Designing a nanobody against the methyltransferase RsmD

How can a binder grip a surface that mixes greasy side chains, opposite charges and exposed backbone? That is the problem at this site on RsmD, the 16S rRNA (guanine(966)-N(2))-methyltransferase of Alphaproteobacteria, where strands lie beside a helix and a loop. All complexes here are modelled, and all binding outcomes are predicted rather than measured.

Target sequence: MRIISGQYRGRKLLSPSNQDIRPTSDRMRETMFNILSHAPISLTGANVLDVFAGTGALGLEALSRGAAHVTFFDKHRPSLDLVKRNIALLQAEKKTRIKCVSAPILPRPTAQFNFIFLDPPYNLNVINETIISLKKSGYMAKDCLVIAEYAAANPIEFPDFLKVSTEKTYGEAHFSFLEVIS

Starting nanobody: QVQLVESGGGSVQAGGSLRLSCAASGYTSSIYLMGWFRQAPGKEREGVAALITGSGRTYYADSVKGRFTVSLDNAKNTVYLQMNSLKPEDTALYYCAATTDDGAWRYRPESYSYWGQGTQVTVSA

Folding the sequences together gives this model.
Amino acid sequence: MRIISGQYRGRKLLSPSNQDIRPTSDRMRETMFNILSHAPISLTGANVLDVFAGTGALGLEALSRGAAHVTFFDKHRPSLDLVKRNIALLQAEKKTRIKCVSAPILPRPTAQFNFIFLDPPYNLNVINETIISLKKSGYMAKDCLVIAEYAAANPIEFPDFLKVSTEKTYGEAHFSFLEVIS
Amino acid sequence: QVQLVESGGGSVQAGGSLRLSCAASGYTSSIYLMGWFRQAPGKEREGVAALITGSGRTYYADSVKGRFTVSLDNAKNTVYLQMNSLKPEDTALYYCAATTDDGAWRYRPESYSYWGQGTQVTVSA
Repeated sequence: MRIISGQYRGRKLLSPSNQDIRPTSDRMRETMFNILSHAPISLTGANVLDVFAGTGALGLEALSRGAAHVTFFDKHRPSLDLVKRNIALLQAEKKTRIKCVSAPILPRPTAQFNFIFLDPPYNLNVINETIISLKKSGYMAKDCLVIAEYAAANPIEFPDFLKVSTEKTYGEAHFSFLEVIS
Repeated sequence: QVQLVESGGGSVQAGGSLRLSCAASGYTSSIYLMGWFRQAPGKEREGVAALITGSGRTYYADSVKGRFTVSLDNAKNTVYLQMNSLKPEDTALYYCAATTDDGAWRYRPESYSYWGQGTQVTVSA
């Protein structure tokens, strides 16, 4: 698993004990960020939240492509330790923050976010509850873009304050790009 | 290699209806998404409605939901915008647009590669 583009392009990230199936995952991240490159808001200078961080691949790709700051949430300490080690490999400590968080239960936000990534395990079924909690708790900047990944077999009807502005199916995964309705 | 021609614009009183047409020609089989945009004087071009050509799935801006309907006639390669319950705020130059990009942002003009020249819709109070 590696950074695809930006200031850290080609840097290899640490993975958990299992080998990731890199060609499919790397290509899906590439497709997602290519779609984001045409978004109504830019990653350059953006404040980014990765709510189900895992290895940190999504948040770190956003950082590489010009995000000013990335916050990583995850409930699993081994995942956060892996994210911390990947941050150290990139020497990105000053542009990142890690917090142990079991979404949809969220702490008081320290900032509002322009981009929010939601990539929970498919069996968790927490996307809409997390979106509602993020809105209610004040995490979403005025022009916030939410990117949700979920199983293509289990489509989601999102809350009325979001619109699906684009989407993509890739194998068994589906991801939706959601804009806040003002 | 795709050409779009709008028609059906005109003047109507508030509460009235109009149907816009967009005839597509050229390499139309490669089109993934067709959309309607509008631009009122002094405002930026905004997305109104969009249709995925393969599935027929449709999307609407909140300001037009329930009043406007987008549809496709595959035999004629023509997209329609049925506009009902028109309001003065709907007054704008209406554009048809198309793209082959299946990652296109439905409501962003920059995601669309092909554009018509526009047709004027004027709604009087």

Numbering runs sequentially along each chain, without an antibody scheme. At the start, the binder's CDR3 loop lies along the target's strand from Lys163 to Lys168, and its Trp105 touches the target's Ile35, Pro40, Leu145, Phe177 and their neighbours. From CDR2, Arg57 and Tyr59 reach the target's Glu167. Each variant is made from the current lead, initially this design, and compared with it.

True or false: Y107H would boost the binder's predicted affinity. False; it goes down. Tyr107 in CDR3 rests against the target's Lys163 and Ser165. With the smaller, more polar histidine, the complex cannot be modelled reliably, so the cause is unclear.

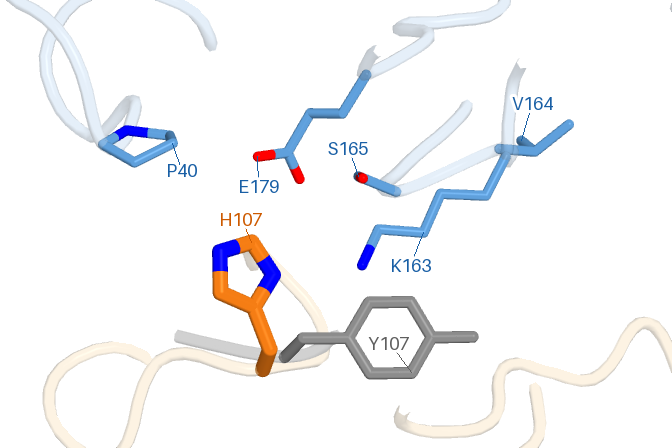
Y107H near the target's Lys163 and Ser165, with the old side chain gray, the new one orange and target residues blue. In every panel, a dashed line is a polar contact in that particular model; a bond that most other predictions lack is treated as absent in the text.

With R108V, is binding tightened or loosened? Loosened, going by the prediction. Arg108 in CDR3 leans on the target's Pro40. Valine may be too short to do so, though no dependable arrangement emerges to confirm this.

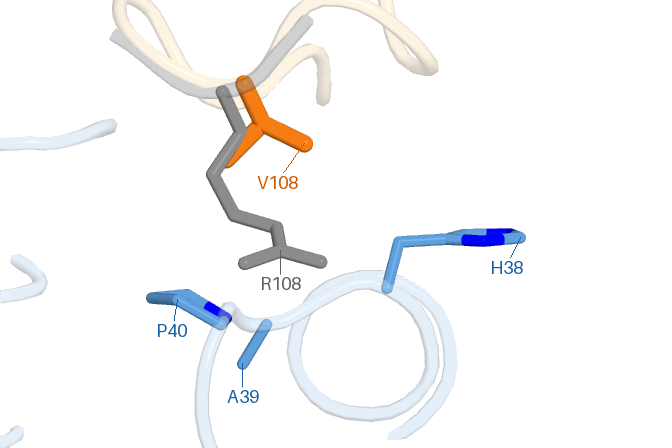
R108V near the target's His38, Ala39 and Pro40.

How would Y107G change the interaction? It is predicted to strengthen it, and the variant becomes the current lead. Gly107 makes no lasting contact, but the target's Lys163 gains packing from the binder's Tyr59 and a salt bridge from framework Asp62. Tyr59 gives up its hydrogen bond to Glu167. Removing the ring may let these neighbours settle in, which histidine, still a ring, might not allow.

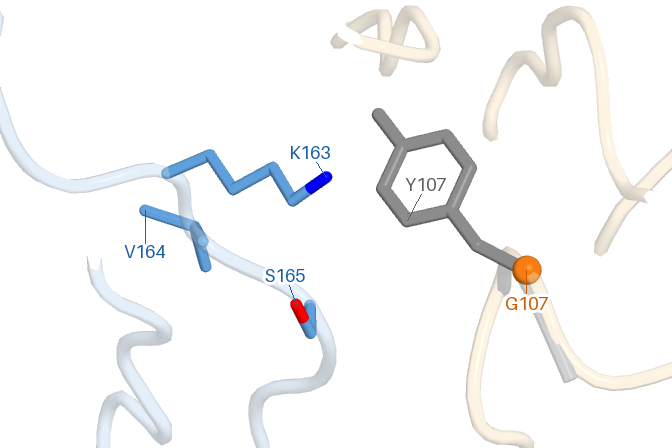
Y107G near the target's Lys163, Val164 and Ser165.

Is the variant with A104Q and R106F better, worse or tied? Better, as computed, and both CDR3 mutations are carried forward. Gln104 keeps alanine's backbone hydrogen bond to the target's Thr166. Phe106 gives up arginine's salt bridge to Glu167 and hydrogen bond to Val164, but keeps the backbone pairing with Ser165 and lies across Val164, Ser165 and Thr166. Covering the strand may be worth more than an exposed charge pair, although this variant cannot separate the two mutations.

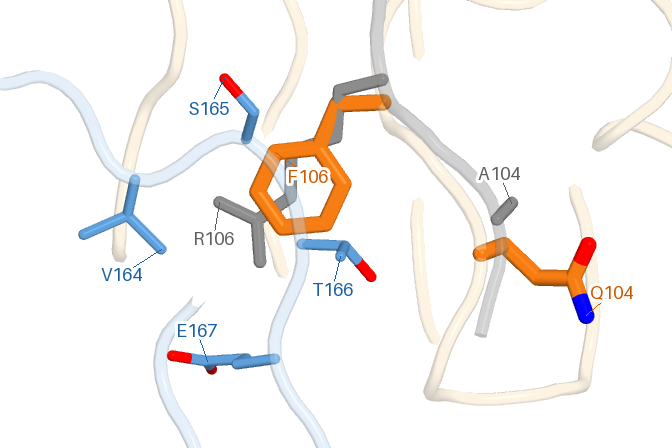
R106F and A104Q near the target's Val164 to Glu167.

How does the variant with I52V and D102Q stack up against the current lead? It is predicted to be ahead, and takes over. In CDR2, Val52 only grazes the target's Glu167, where isoleucine packed, while the binder's Arg57 and Phe106 now press against that glutamate. In CDR3, Gln102 loses aspartate's salt bridge to the target's Lys168 but still rests on it and hydrogen-bonds to the Thr169 backbone. Either mutation, or both, could account for the gain.

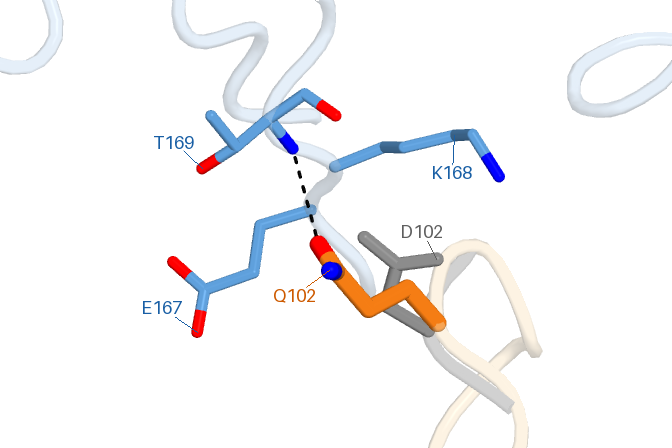
D102Q near the target's Glu167, Lys168 and Thr169.

What binding outcome follows from Q104A? Predicted binding is essentially unchanged, so Gln104 stays. Both residues bond to the target's Thr166 through their backbone, which may explain why the side chain matters little. This suggests that R106F drove the earlier paired gain.

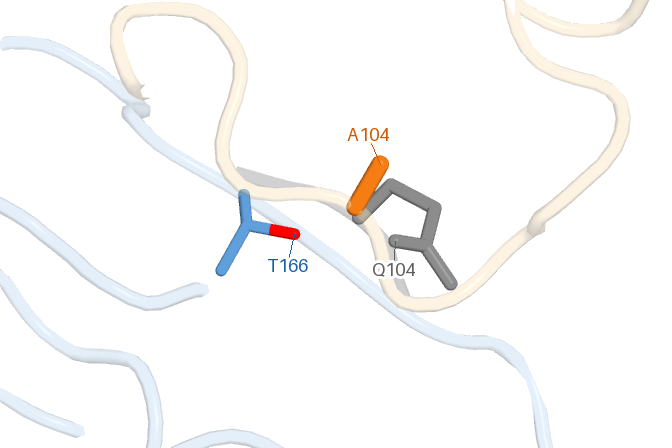
Q104A near the target's Thr166.

True or false: G103N with R108T would raise predicted affinity. False; it falls. In CDR3, Asn103 reaches the target's Ile35 and Lys168 but loses glycine's backbone pairing with Glu167. Thr108 drops the hydrogen bonds that arginine makes to the target's His38 in the current lead. Either loss could be responsible.

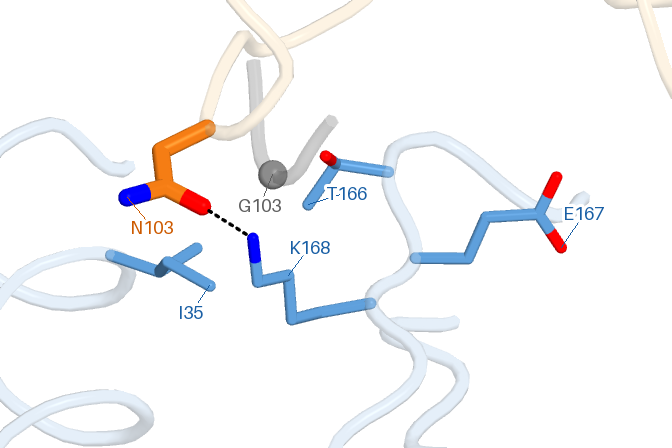
G103N near the target's Ile35, Glu167 and Lys168.

Does Y59W tighten or loosen binding? It tightens it in the model, giving a new current lead. This CDR2 position still lies against the target's Lys163 and Ser165, and tryptophan adds a hydrogen bond to Ser165. The broader ring, with its own NH donor, plausibly suits a patch made of lysine's hydrocarbon stem and a serine hydroxyl.

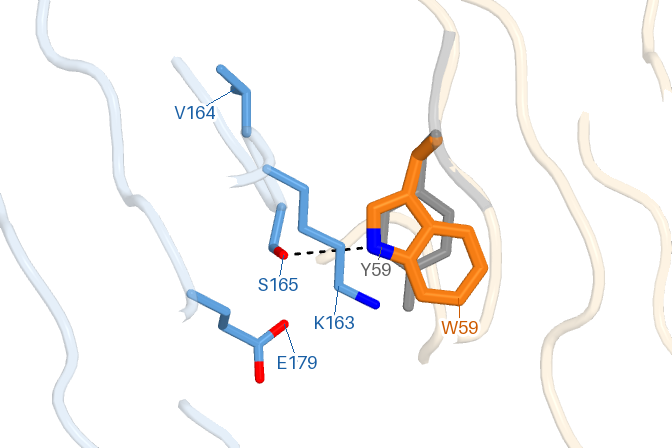
Y59W near the target's Lys163 and Ser165.

How would G103N alone change the interaction? It is expected to weaken it. Asparagine again touches the target's Ile35 and hydrogen-bonds to Lys168, but the backbone pairing with Glu167 goes, as does the bond from the binder's Gln102 to Thr169. The new contacts apparently cannot make up for those backbone links.

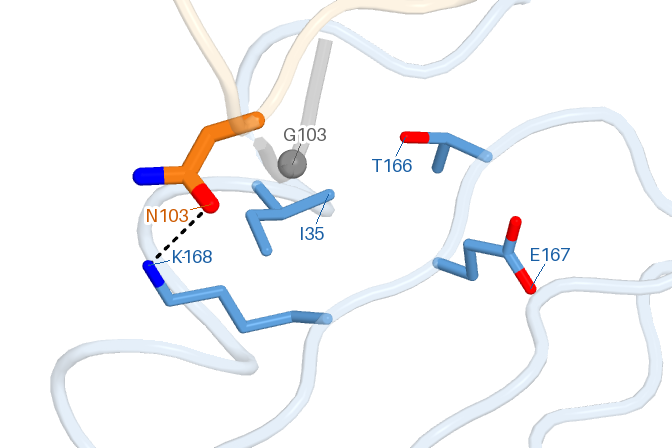
G103N near the target's Ile35, Thr166, Glu167 and Lys168.

Which tag fits G103S: better, worse or tie? Worse, by prediction. Serine contacts the target's Ile35, and the same bonds to Glu167 and Thr169 disappear. Even a small side chain seems to nudge the loop off the strand.

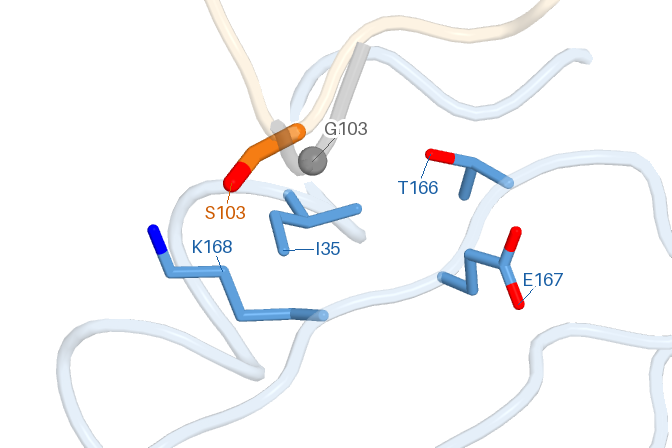
G103S near the target's Ile35 and Glu167.

Where does V52K stand against the current lead on binding? Behind it, as modelled. Lysine forms a salt bridge with the target's Glu167, which valine hardly reaches, but the binder's Phe106 loses its contact there. Arg57 already pairs with this glutamate, so another long cation may mainly add crowding.

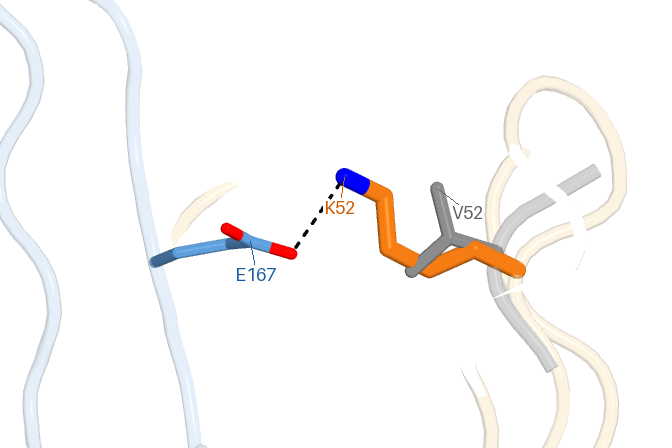
V52K near the target's Glu167.

How would you characterise the outcome of G103R? Predicted binding is severely impaired. Arginine touches the target's Ile35, and the links to the Glu167 and Thr169 backbone are lost once more. The larger penalty may reflect its bulk, or its positive charge near the target's Lys168.

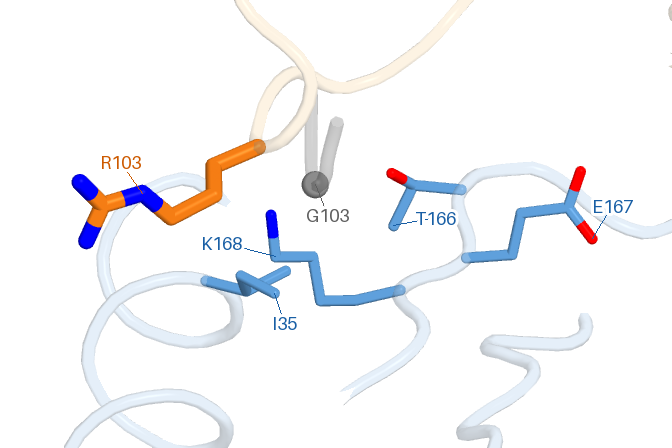
G103R near the target's Ile35, Glu167 and Lys168.

True or false: R108V would boost predicted affinity in the current lead. False; it drops. Arg108 here both rests on and hydrogen-bonds to the target's His38, whereas valine holds no consistent contact. Reach appears to matter at this position.

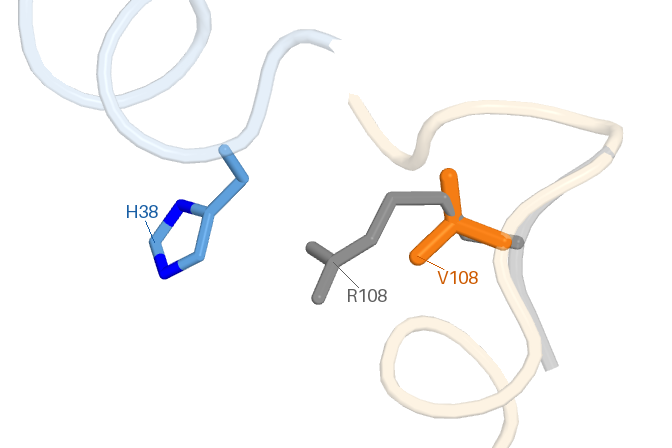
R108V near the target's His38.

With W105D and R108T, is binding tightened or loosened? Greatly loosened, according to the prediction, and no reliable complex is obtained. Trp105 in CDR3 hydrogen-bonds to the target's Ile35 backbone and nestles among Ile35, Ala39, Pro40, Leu145 and Phe177. A small, charged aspartate is probably a poor fit for that greasy pocket, but Arg108 and its hold on His38 are removed too, so the blame cannot be divided.

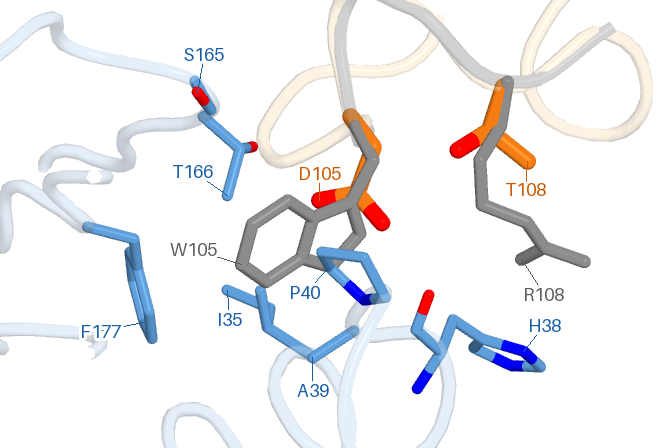
W105D and R108T, with the variant laid onto the earlier design's pose, near the target's Ile35, His38, Pro40 and Phe177.

What would R57K do to the interaction? It is computed to weaken it. Lysine in this CDR2 position keeps the salt bridge to the target's Glu167 and the contact with Val164, but no longer packs against Glu167. The binder's Tyr32 gains a hydrogen bond to that glutamate, while Asp62 loses touch with the target's Ile181. Arginine's flat head may supply a fit that charge alone does not.

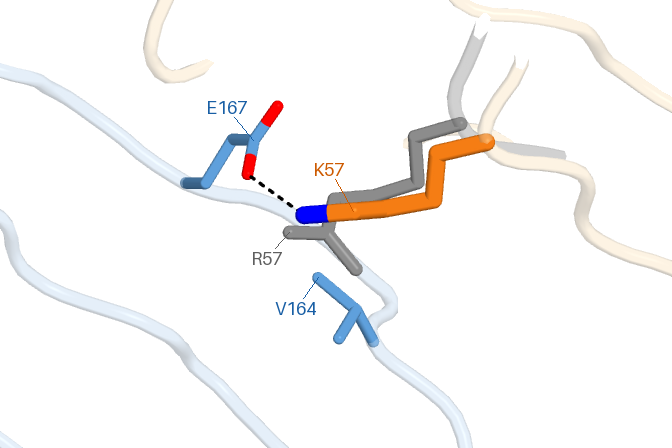
R57K near the target's Val164 and Glu167.

Is W59H better, worse or a tie? Worse, in the model. Histidine still contacts the target's Lys163 and Ser165, but trades the Ser165 hydrogen bond for one to the Val164 backbone. Its small ring probably covers the patch less well.

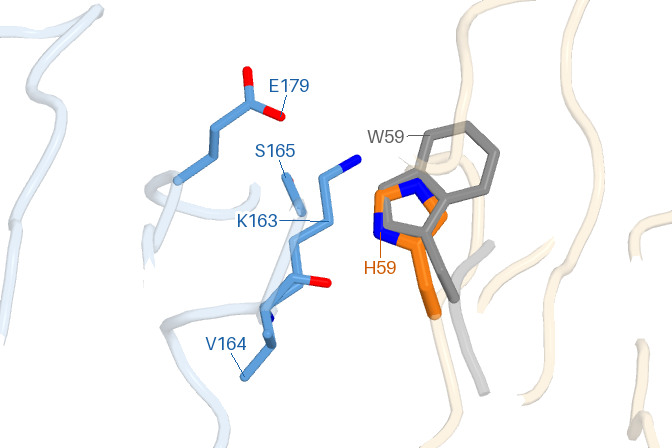
W59H near the target's Lys163, Val164 and Ser165.

How does the variant with Y32N and R57N compare with the current lead? It is predicted to fall far behind. In CDR1, Asn32 loses tyrosine's glancing contact with the target's Glu167. Asn57 only brushes Glu167, giving up the salt bridge and the packing on Val164. That looks like the larger loss, though neither mutation is tested alone.

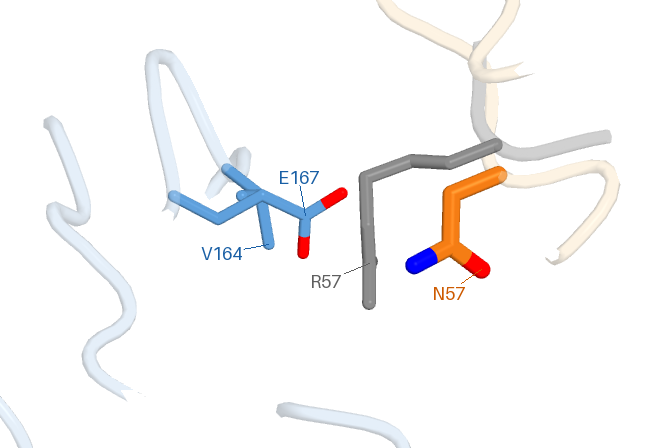
R57N near the target's Val164 and Glu167.

The best design overall is the Y59W variant, which also carries I52V, D102Q, A104Q, R106F and Y107G. Its interface is modelled with confidence, and its predicted binding is far better than at the start.

Final nanobody: QVQLVESGGGSVQAGGSLRLSCAASGYTSSIYLMGWFRQAPGKEREGVAALVTGSGRTWYADSVKGRFTVSLDNAKNTVYLQMNSLKPEDTALYYCAATTDQGQWFGRPESYSYWGQGTQVTVSA

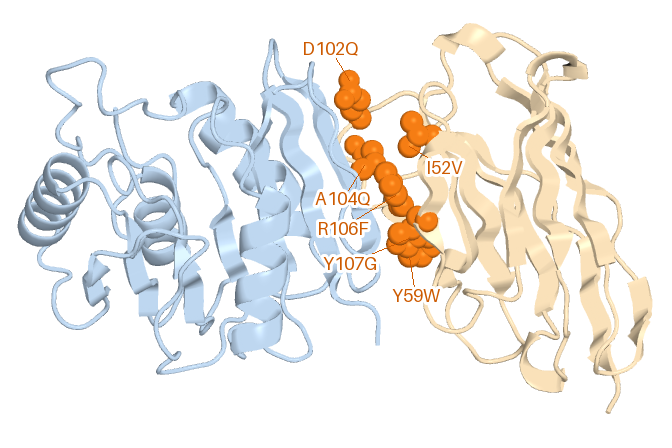
The whole final complex, with the target pale blue, the binder pale orange and side chains that differ from the start as orange spheres.

What does this target want from a binder? The predictions favor a CDR3 that follows the target's strand backbone from Ser165 to Thr169, with glycine at binder position 103 and either alanine or glutamine at 104. They favor large aromatics at three binder positions: Trp105 in the pocket by the target's Ile35 and Phe177, Phe106 across the strand, and Trp59 on Lys163 and Ser165. Arginine suits position 57, facing the target's Glu167, and position 108, reaching His38. Glycine at 107 appears to leave room for the binder's Asp62 to pair with the target's Lys163.

The predictions argue against side chains at 103, a ring at 107, lysine at 52, and smaller residues at 57, 59 or 108, and probably against aspartate at 105. A new salt bridge or side-chain hydrogen bond is not favored here when it costs backbone pairing or close packing.